Interface substitutions in an antibody Fv designed against a DUF1488 family protein

The target was a DUF1488 family protein from an Alphaproteobacteria bacterium.

Target sequence: MPLIATSRPPTPVSLGVGCWMAVRGTRPAEFIWVVATREALEQLDASELPDKHSAVFKQYRTKIENAASAKFDSEGLDPEDGRYDGRPVLMVRSDDLTHTVNP

Starting Fv, numbered sequentially along each chain: VH: QVQLVQSGAEVKKPGESLKISCKGSGYTFTSYWVGWVRQKPGKGLEWVGIIYPGDSFARYSPSFQGLVTFSADKSSSTAYLQWSSLQASDTAIYYCARRADDKRVRALAVWGQGTTVTVSS VL: QSVLTQPPSASGTPGQRVTISCSGGSSIIEHGLMNWYQQLPATAPKLLIYNNNKRPSGVSDRFSGSKSGTSASLAISGLQSVDEADYFCAALDDSLGAWLFGGGTKLTVL

Modelled complex:
Amino acid sequence: MPLIATSRPPTPVSLGVGCWMAVRGTRPAEFIWVVATREALEQLDASELPDKHSAVFKQYRTKIENAASAKFDSEGLDPEDGRYDGRPVLMVRSDDLTHTVNP
Amino acid sequence: QVQLVQSGAEVKKPGESLKISCKGSGYTFTSYWVGWVRQKPGKGLEWVGIIYPGDSFARYSPSFQGLVTFSADKSSSTAYLQWSSLQASDTAIYYCARRADDKRVRALAVWGQGTTVTVSS
Amino acid sequence: QSVLTQPPSASGTPGQRVTISCSGGSSIIEHGLMNWYQQLPATAPKLLIYNNNKRPSGVSDRFSGSKSGTSASLAISGLQSVDEADYFCAALDDSLGAWLFGGGTKLTVL
Repeated sequence: MPLIATSRPPTPVSLGVGCWMAVRGTRPAEFIWVVATREALEQLDASELPDKHSAVFKQYRTKIENAASAKFDSEGLDPEDGRYDGRPVLMVRSDDLTHTVNP
Repeated sequence: QVQLVQSGAEVKKPGESLKISCKGSGYTFTSYWVGWVRQKPGKGLEWVGIIYPGDSFARYSPSFQGLVTFSADKSSSTAYLQWSSLQASDTAIYYCARRADDKRVRALAVWGQGTTVTVSS
Repeated sequence: QSVLTQPPSASGTPGQRVTISCSGGSSIIEHGLMNWYQQLPATAPKLLIYNNNKRPSGVSDRFSGSKSGTSASLAISGLQSVDEADYFCAALDDSLGAWLFGGGTKLTVL
């Protein structure tokens, strides 16, 4: 998997819930901000409240992170997704949740 | 056949509002970025911004931030560009354009025909 | 202040090779990916070159892109009257997530 999970807690953001992932093989470690969108989280388990979105993210974290890693491998980073704290963003959208790997 | 069809020409006065449309067909509307590009009479191209219709996430050029709003209607496969208060300097042709089929290609590959907006008193 | 600078005009005769330049900051041109758009009179722009030197399906191999240092170039070989158009370079400013267009070059076929 090109992206490595971190133990950092997920953070609610305006578009959904974000977490840090590390890029495999980088020295020093390079991080990207992975955001599961509100729509993606609602596809996993319906909720309109941000604190419920954090619980959904936590419940499905491995699935979300596997989808992020698959997307990174097949599409790479898209600058249109923006930056967070000076780092690239990777959005995990509803369409991206059809590609999952074991945790 | 992937197509973007834009609404017809507009003649407006300063201070009026306007919403122009860009209807996509022949593809999954919610899965591709749609960009907006301005061309003033006799001038070059200016990037206005971009929207992802699947979640309505939008990014605006700094020159247009706060001046325009993008939206998308999934049920009609239509993206919109909107002004709350037009100025004479908004007189231009406005194009919508979709990203390439290959999502690794970061380019606007499919273009609408443009909407001419004329703002004069 | 344009970040991408193009000559406002260029000309050539049928059969010649014409080059249109695009210059800018090293972080955008040297390390970025350049696209080129063709705009025929009274029409929408068309993607001509992407990722510095790649052609979309249906674009003639008479068009080629290249870059070196802080300059990118579009070359048109075997110039034809149908090539008379405006040509725009474009690059993504990664820090803004925003496209920058050059001012455009009007190509005249004499």

All structures and effects described here were predicted by computation, and none was measured.

The first variant, heavy S31D + light D94Y, was a far poorer predicted binder than the starting design, which served as the initial reference. Heavy Ser31 had hydrogen bonded to target Asp95, and light Asp94 had rested against target Pro79. The variant could not be placed reliably on the target. Repulsion between the new aspartate and target Asp95 was a plausible cause, as was the bulk of the tyrosine.

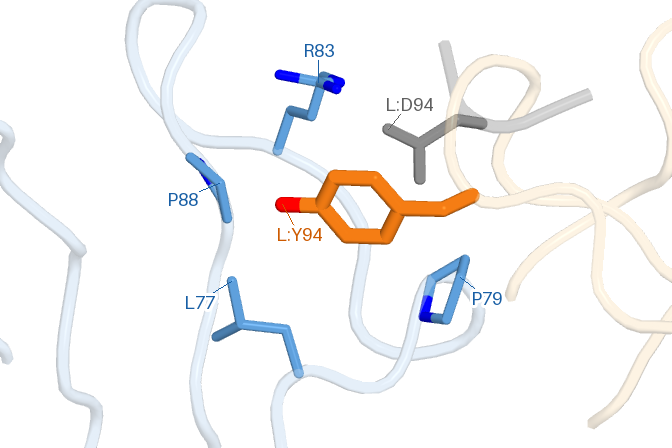
Light D94Y, with the old side chain in gray, the new one in orange and target Leu77, Pro79, Arg83 and Pro88 in blue. Here and below, any dashes link polar atoms that lie close in one sampled model; only those that persist from model to model count as bonds in the text.

Heavy D55V + light G97H had a negative predicted effect. Heavy Asp55 in CDR-H2 had formed a salt bridge with target Arg93, despite lying near the like charge of Glu39, while light Gly97 had only grazed target Pro79 and Glu80. The Fv now sat differently, with heavy Val55 against target Val23 and Phe72 and light His97 hydrogen bonded to target Asp73. Losing the salt bridge may have helped dislodge it.

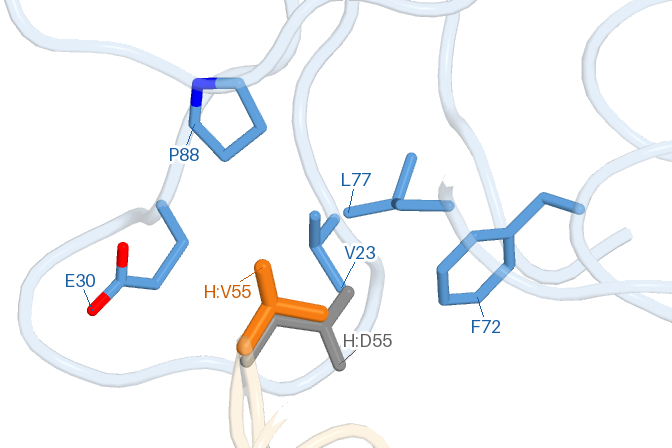
Heavy D55V near target Val23 and Phe72, with the old binder laid onto the new pose.

For heavy I50H + Y52V, the predicted effect was strongly negative. In the reference, these CDR-H2 residues lay against target Glu80 and Arg93, respectively. The variant had no dependable binding mode, perhaps because a polar ring and a short valine could not supply the same packing surfaces.

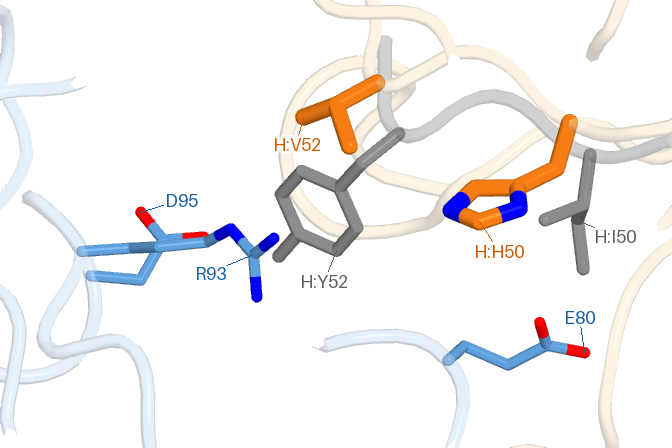
Heavy I50H + Y52V laid onto the earlier pose, with target Glu80, Arg93 and Asp95.

Heavy F57L + light G97Q gave a better predicted binder and became the reference. Heavy Leu57 in CDR-H2 kept the phenylalanine's contacts with target Leu15 and Asp81 but gave up Met91. Light Gln97 only brushed target Pro79, Gly82 and Arg83, and light Asp94 lost its packing against target Pro79. These contacts offered no clear explanation for the gain.

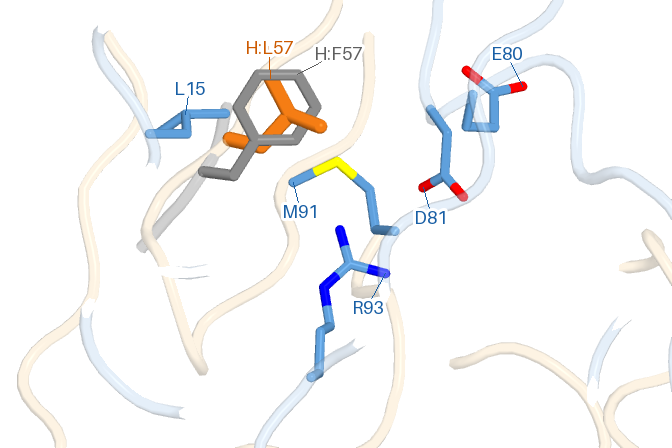
Heavy F57L among target Leu15, Asp81 and Met91.

The combination heavy I50V + Y52I + D55N + L57F was a much poorer predicted binder. It altered the CDR-H2 side chains that had met target Glu80, Arg93, Leu15 and Asp81, and no reliable complex emerged. Asparagine lacks the charge needed for a salt bridge to target Arg93, although its share of the loss could not be separated.

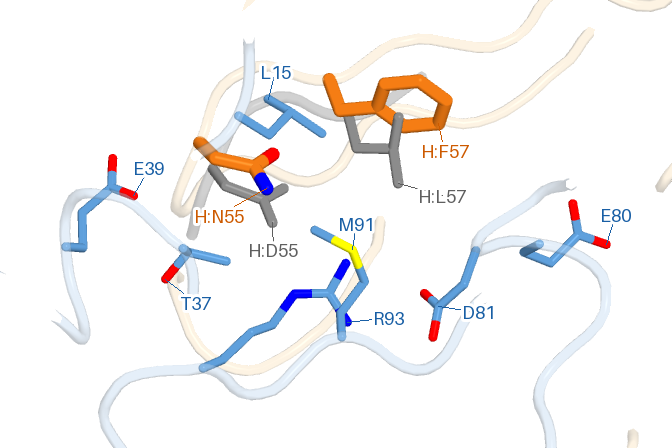
Heavy L57F + D55N laid onto the earlier pose, with target Leu15, Glu39, Asp81 and Arg93.

With heavy L57R + R106T, the predicted effect was negative. Heavy Arg57 kept the leucine's packing and added a hydrogen bond to the backbone of target Asp81. In CDR-H3, however, heavy Arg106 had bonded to the backbone of target Glu75 and Leu77 and lain along Asp78 and Pro79, whereas threonine reached only Pro79. Removing a long cation from this acidic stretch probably outweighed the added bond.

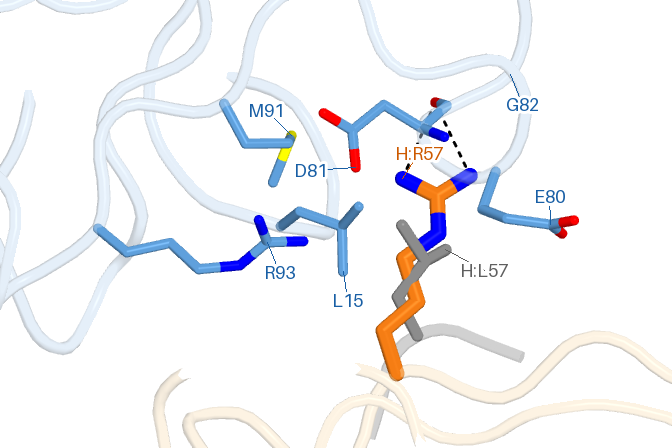
Heavy L57R beside target Leu15, Glu80 and Asp81.

Heavy L57P + R59K produced a poorer predicted binder. Proline retained target Leu15 but lost Asp81, and heavy Asp55 lost its salt bridge to target Arg93 while approaching Glu39. Heavy Lys59 made a salt bridge and a backbone hydrogen bond with target Glu80, where arginine had simply packed. Proline may have distorted CDR-H2 enough to outweigh those gains.

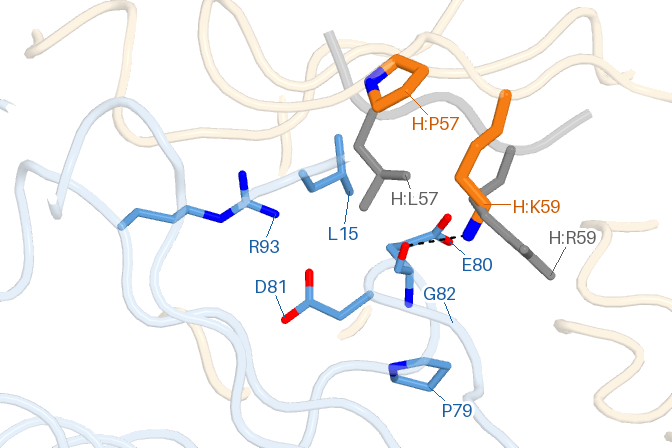
Heavy R59K + L57P with target Leu15, Glu80, Asp81 and Arg93.

The predicted effect of heavy I50R + K103H was strongly negative. Heavy Ile50 had contacted target Glu80, and heavy Lys103 in CDR-H3 had contacted target Glu75, but the variant's position was too uncertain to assign contacts. Arginine might have been too large for the isoleucine's space despite its complementary charge, and histidine would have removed most of the positive charge beside target Glu75.

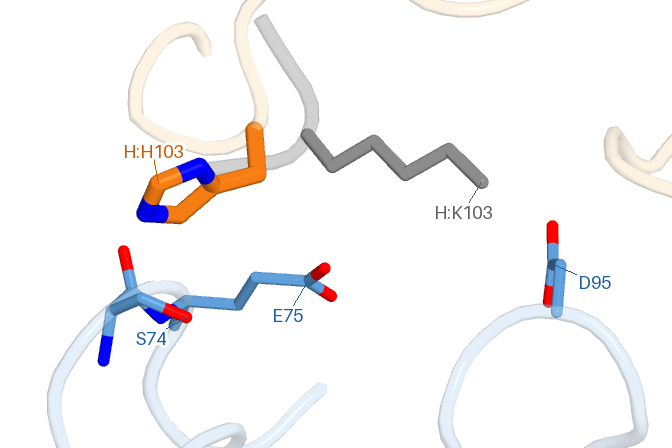
Heavy K103H laid onto the earlier pose, with target Ser74, Glu75 and Asp95.

Heavy L57Y + heavy R59F + heavy R99K + light L92R made a far poorer predicted binder. In the reference, heavy Arg99 formed salt bridges with target Asp78 and Glu80, light Leu92 covered target Pro79, and heavy Leu57 and Arg59 met target Leu15, Asp81 and Glu80. No trustworthy pose remained, suggesting that the fit around this acidic segment had been disrupted.

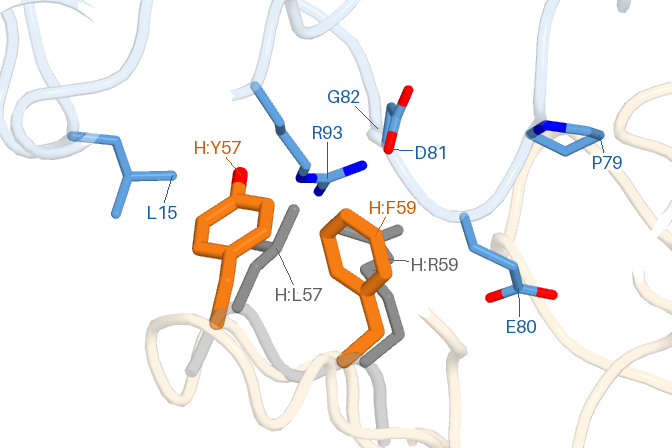
Heavy L57Y + R59F laid onto the earlier pose, with target Leu15, Glu80 and Asp81.

Heavy R106K + light W99R had a positive predicted effect, and both substitutions were carried forward. Heavy Lys106 stayed against target Asp78, giving up the arginine's backbone bonds and its contact with target Pro79. In CDR-L3, light Arg99 replaced the tryptophan's hydrogen bond to target Glu80 with a salt bridge. Heavy Arg59 also gained bonds to the backbone of target Glu80 and Asp81. Better charge pairing around that glutamate was a likely contributor, though neither substitution was tested alone.

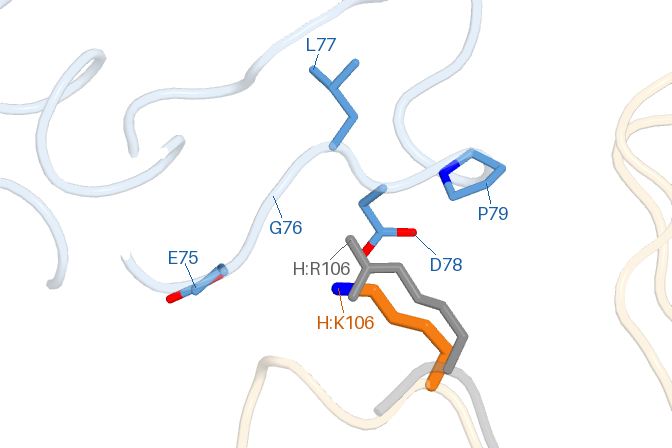
Heavy R106K alongside target Glu75, Leu77, Asp78 and Pro79.

The variant heavy W33Y + heavy K106R + light L33D + light A98E was a poorer predicted binder. Heavy Trp33 in CDR-H1 had hydrogen bonded to target Asp78 and packed against Glu80 and Asp81; tyrosine bonded instead to target Asp81, Arg93 and the Glu80 backbone. Heavy Arg106 formed a salt bridge with target Asp78, while heavy Leu57 lost target Asp81. Neither light position made steady contact before or after. The contacts did not account for the decline, although adding carboxylates opposite an acidic target may have mattered.

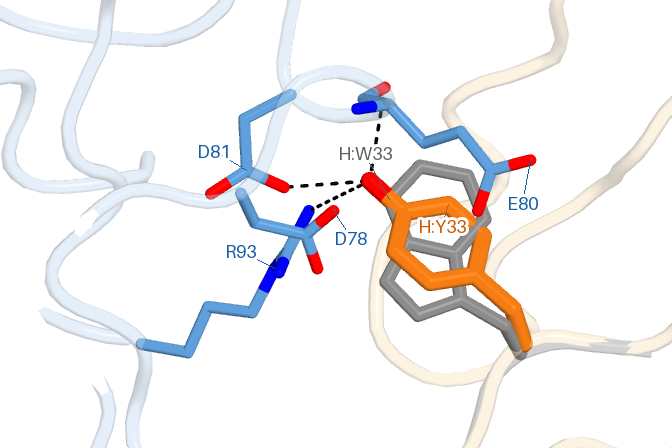
Heavy W33Y with target Asp78, Glu80, Asp81 and Arg93.

Heavy I50V + D55E had a strongly negative predicted effect. Valine still touched target Glu80. The longer heavy Glu55 hydrogen bonded to target Thr37 and Ser94, but it lost the salt bridge with Arg93 and came close to the negative Glu39. Heavy Leu57 also left target Asp81. The new hydrogen bonds apparently did not compensate for poorer charge placement, a smaller residue at heavy position 50, or both.

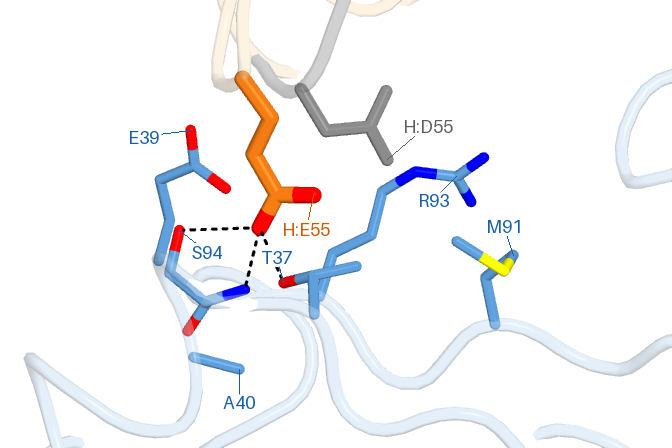
Heavy D55E among target Thr37, Glu39, Arg93 and Ser94.

Introducing heavy I50D + R59N yielded a much poorer predicted binder. Both original residues had packed against target Glu80, and the arginine had bonded to the target backbone there and at Asp81. The variant could not be positioned with confidence. Aspartate would probably repel the glutamate, and asparagine may have been too short to reach the backbone.

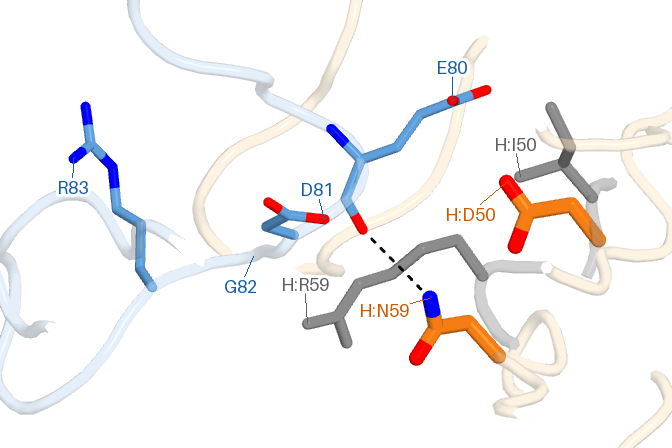
Heavy R59N + I50D near target Glu80, Asp81 and Gly82.

For heavy W33Y + heavy S56G + light N52D + light D94S, the predicted effect was positive, and this variant became the reference. Heavy Tyr33 exchanged the tryptophan's contacts for hydrogen bonds to target Asp81 and Arg93, consistent with a hydroxyl that can both donate and accept. Light Ser94 settled against target Pro79, which the aspartate had scarcely reached, and bonded through its backbone to target Arg83. Heavy Arg59 traded its backbone bonds for packing against target Gly82. Heavy position 56 and light position 52 had no steady target contact in either form. Since heavy W33Y had also appeared in a poorer variant, the gain could be assigned only to the set.

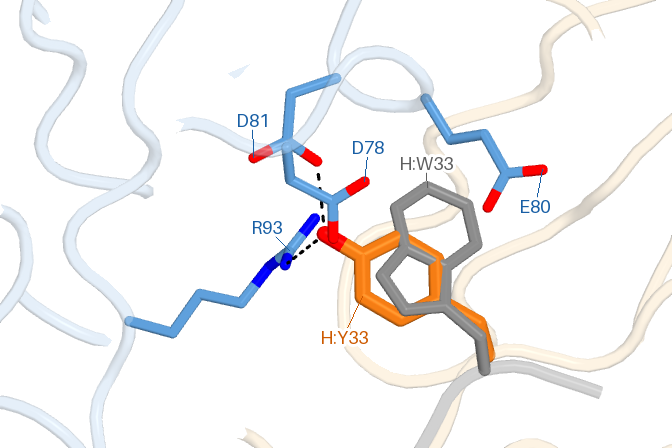
Heavy W33Y beside target Asp78, Glu80, Asp81 and Arg93.

Heavy L57D + R104H was a far poorer predicted binder. Heavy Asp57 kept target Leu15 and gained a salt bridge to Arg93, but lost contact with Asp81. Heavy His104 retained packing against target Ser74 and Glu75 and added bonds to their backbone. Elsewhere, a salt bridge between heavy framework Lys74 and target Glu39 disappeared, and heavy Asp55 approached that glutamate. The extra acid may have unsettled the charge pairing around CDR-H2.

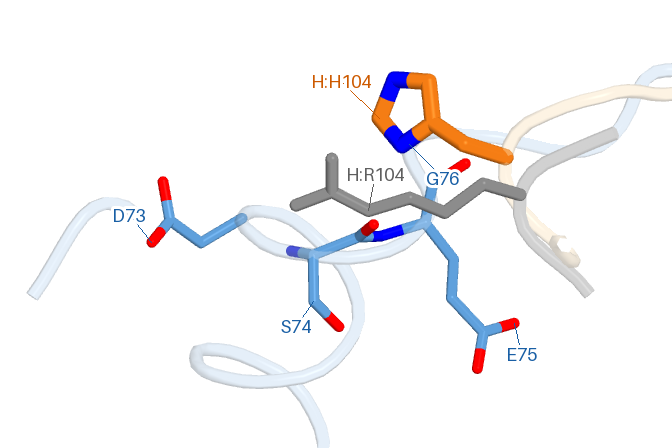
Heavy R104H with target Asp73, Ser74, Glu75 and Gly76.

Heavy L57Y + K106E had a large negative predicted effect. Tyrosine contacted target Leu15, Met91 and the Glu80 backbone, but no longer Asp81. Heavy Lys106 had lain against target Asp78 and bonded to the Glu75 backbone, whereas glutamate made no lasting contact, probably because of repulsion. The heavy Lys74 salt bridge was again lost.

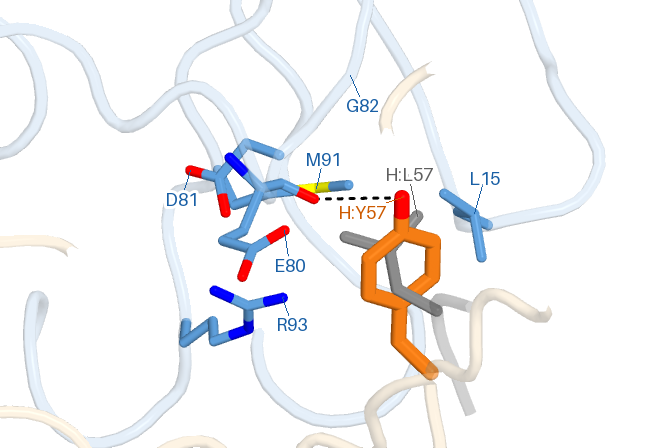
Heavy L57Y among target Leu15, Glu80, Asp81 and Met91.

Light S94M + R99N gave a poorer predicted binder. Methionine packed against target Leu77 and Pro79 but lacked the serine's backbone bond to target Arg83. Asparagine only skimmed target Glu80, where arginine had formed a salt bridge. The loss of these polar contacts seemed to outweigh the hydrogen bonds gained by the heavy chain.

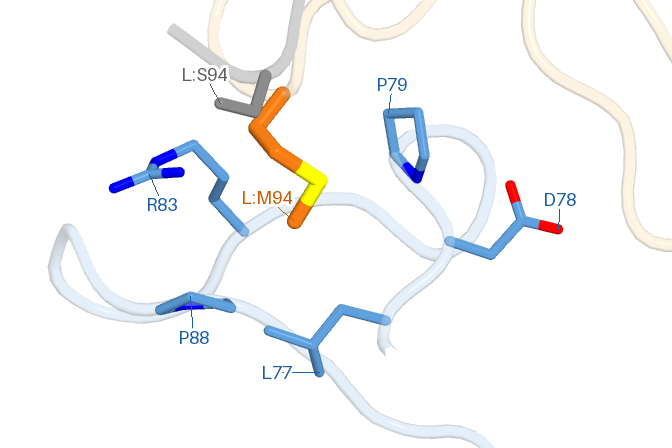
Light S94M near target Leu77, Pro79 and Arg83.

The predicted effect of heavy Y52E + light L92A was negative. Heavy Glu52 kept the packing against target Arg93 and added a salt bridge, but heavy Asp55 lost its own bridge to that arginine and heavy Tyr33 lost its hydrogen bond to it. The new pairing thus appeared to displace existing ones. Light Ala92 still met target Pro79, but neither it nor heavy Ile50 packed against target Glu80 any longer.

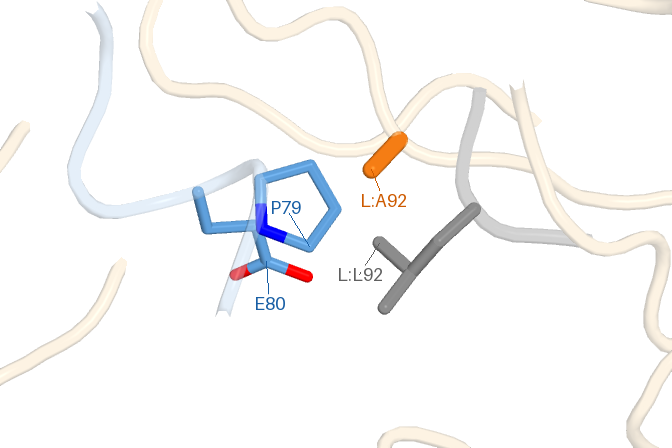
Light L92A beside target Pro79 and Glu80.

The best design carried heavy W33Y + S56G + F57L + R106K and light N52D + D94S + G97Q + W99R. It was a far better predicted binder than the starting Fv, and its interface was modelled with confidence.

Final sequence: VH: QVQLVQSGAEVKKPGESLKISCKGSGYTFTSYYVGWVRQKPGKGLEWVGIIYPGDGLARYSPSFQGLVTFSADKSSSTAYLQWSSLQASDTAIYYCARRADDKRVKALAVWGQGTTVTVSS VL: QSVLTQPPSASGTPGQRVTISCSGGSSIIEHGLMNWYQQLPATAPKLLIYNDNKRPSGVSDRFSGSKSGTSASLAISGLQSVDEADYFCAALDSSLQARLFGGGTKLTVL

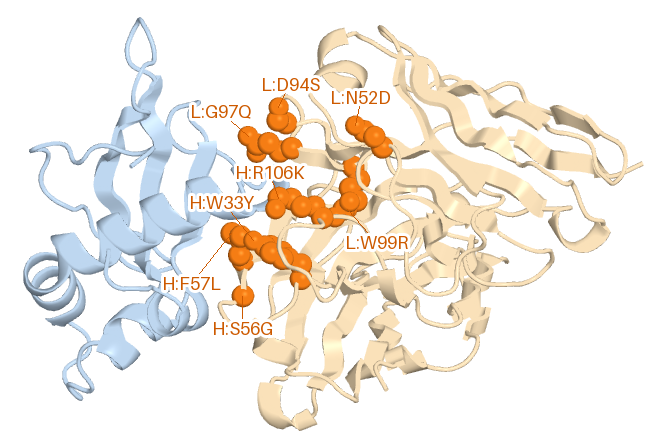
The final complex, with the target in pale blue, the binder in pale orange and side chains that differ from the start as orange spheres.

Overall, the predictions favored positive side chains along the target's acidic stretch from Glu75 to Asp81. Heavy Arg99 paired with target Asp78 and Glu80, light Arg99 paired with target Glu80, and heavy Arg59, Lys103, Arg104 and Lys106 lined the same region. Aliphatic packing accompanied these charges, with heavy Ile50 and light Leu92 around target Pro79 and Glu80, and heavy Leu57 against target Leu15 and Asp81. A small serine at light position 94 suited target Pro79 and Arg83. Target Arg93 was best served by a hydrogen bond from heavy Tyr33, aromatic packing from heavy Tyr52 and a short acid, heavy Asp55, while heavy Lys74 paired with target Glu39.

The predictions disfavored variants that replaced heavy Ile50, Tyr52, Asp55 or Arg59, removed the positive charge at heavy 106 or light 99, or placed new acids beside the target's carboxylates. Added hydrogen bonds did not rescue variants that had lost established salt bridges. Because every variant combined substitutions, these preferences for individual positions remained inferences.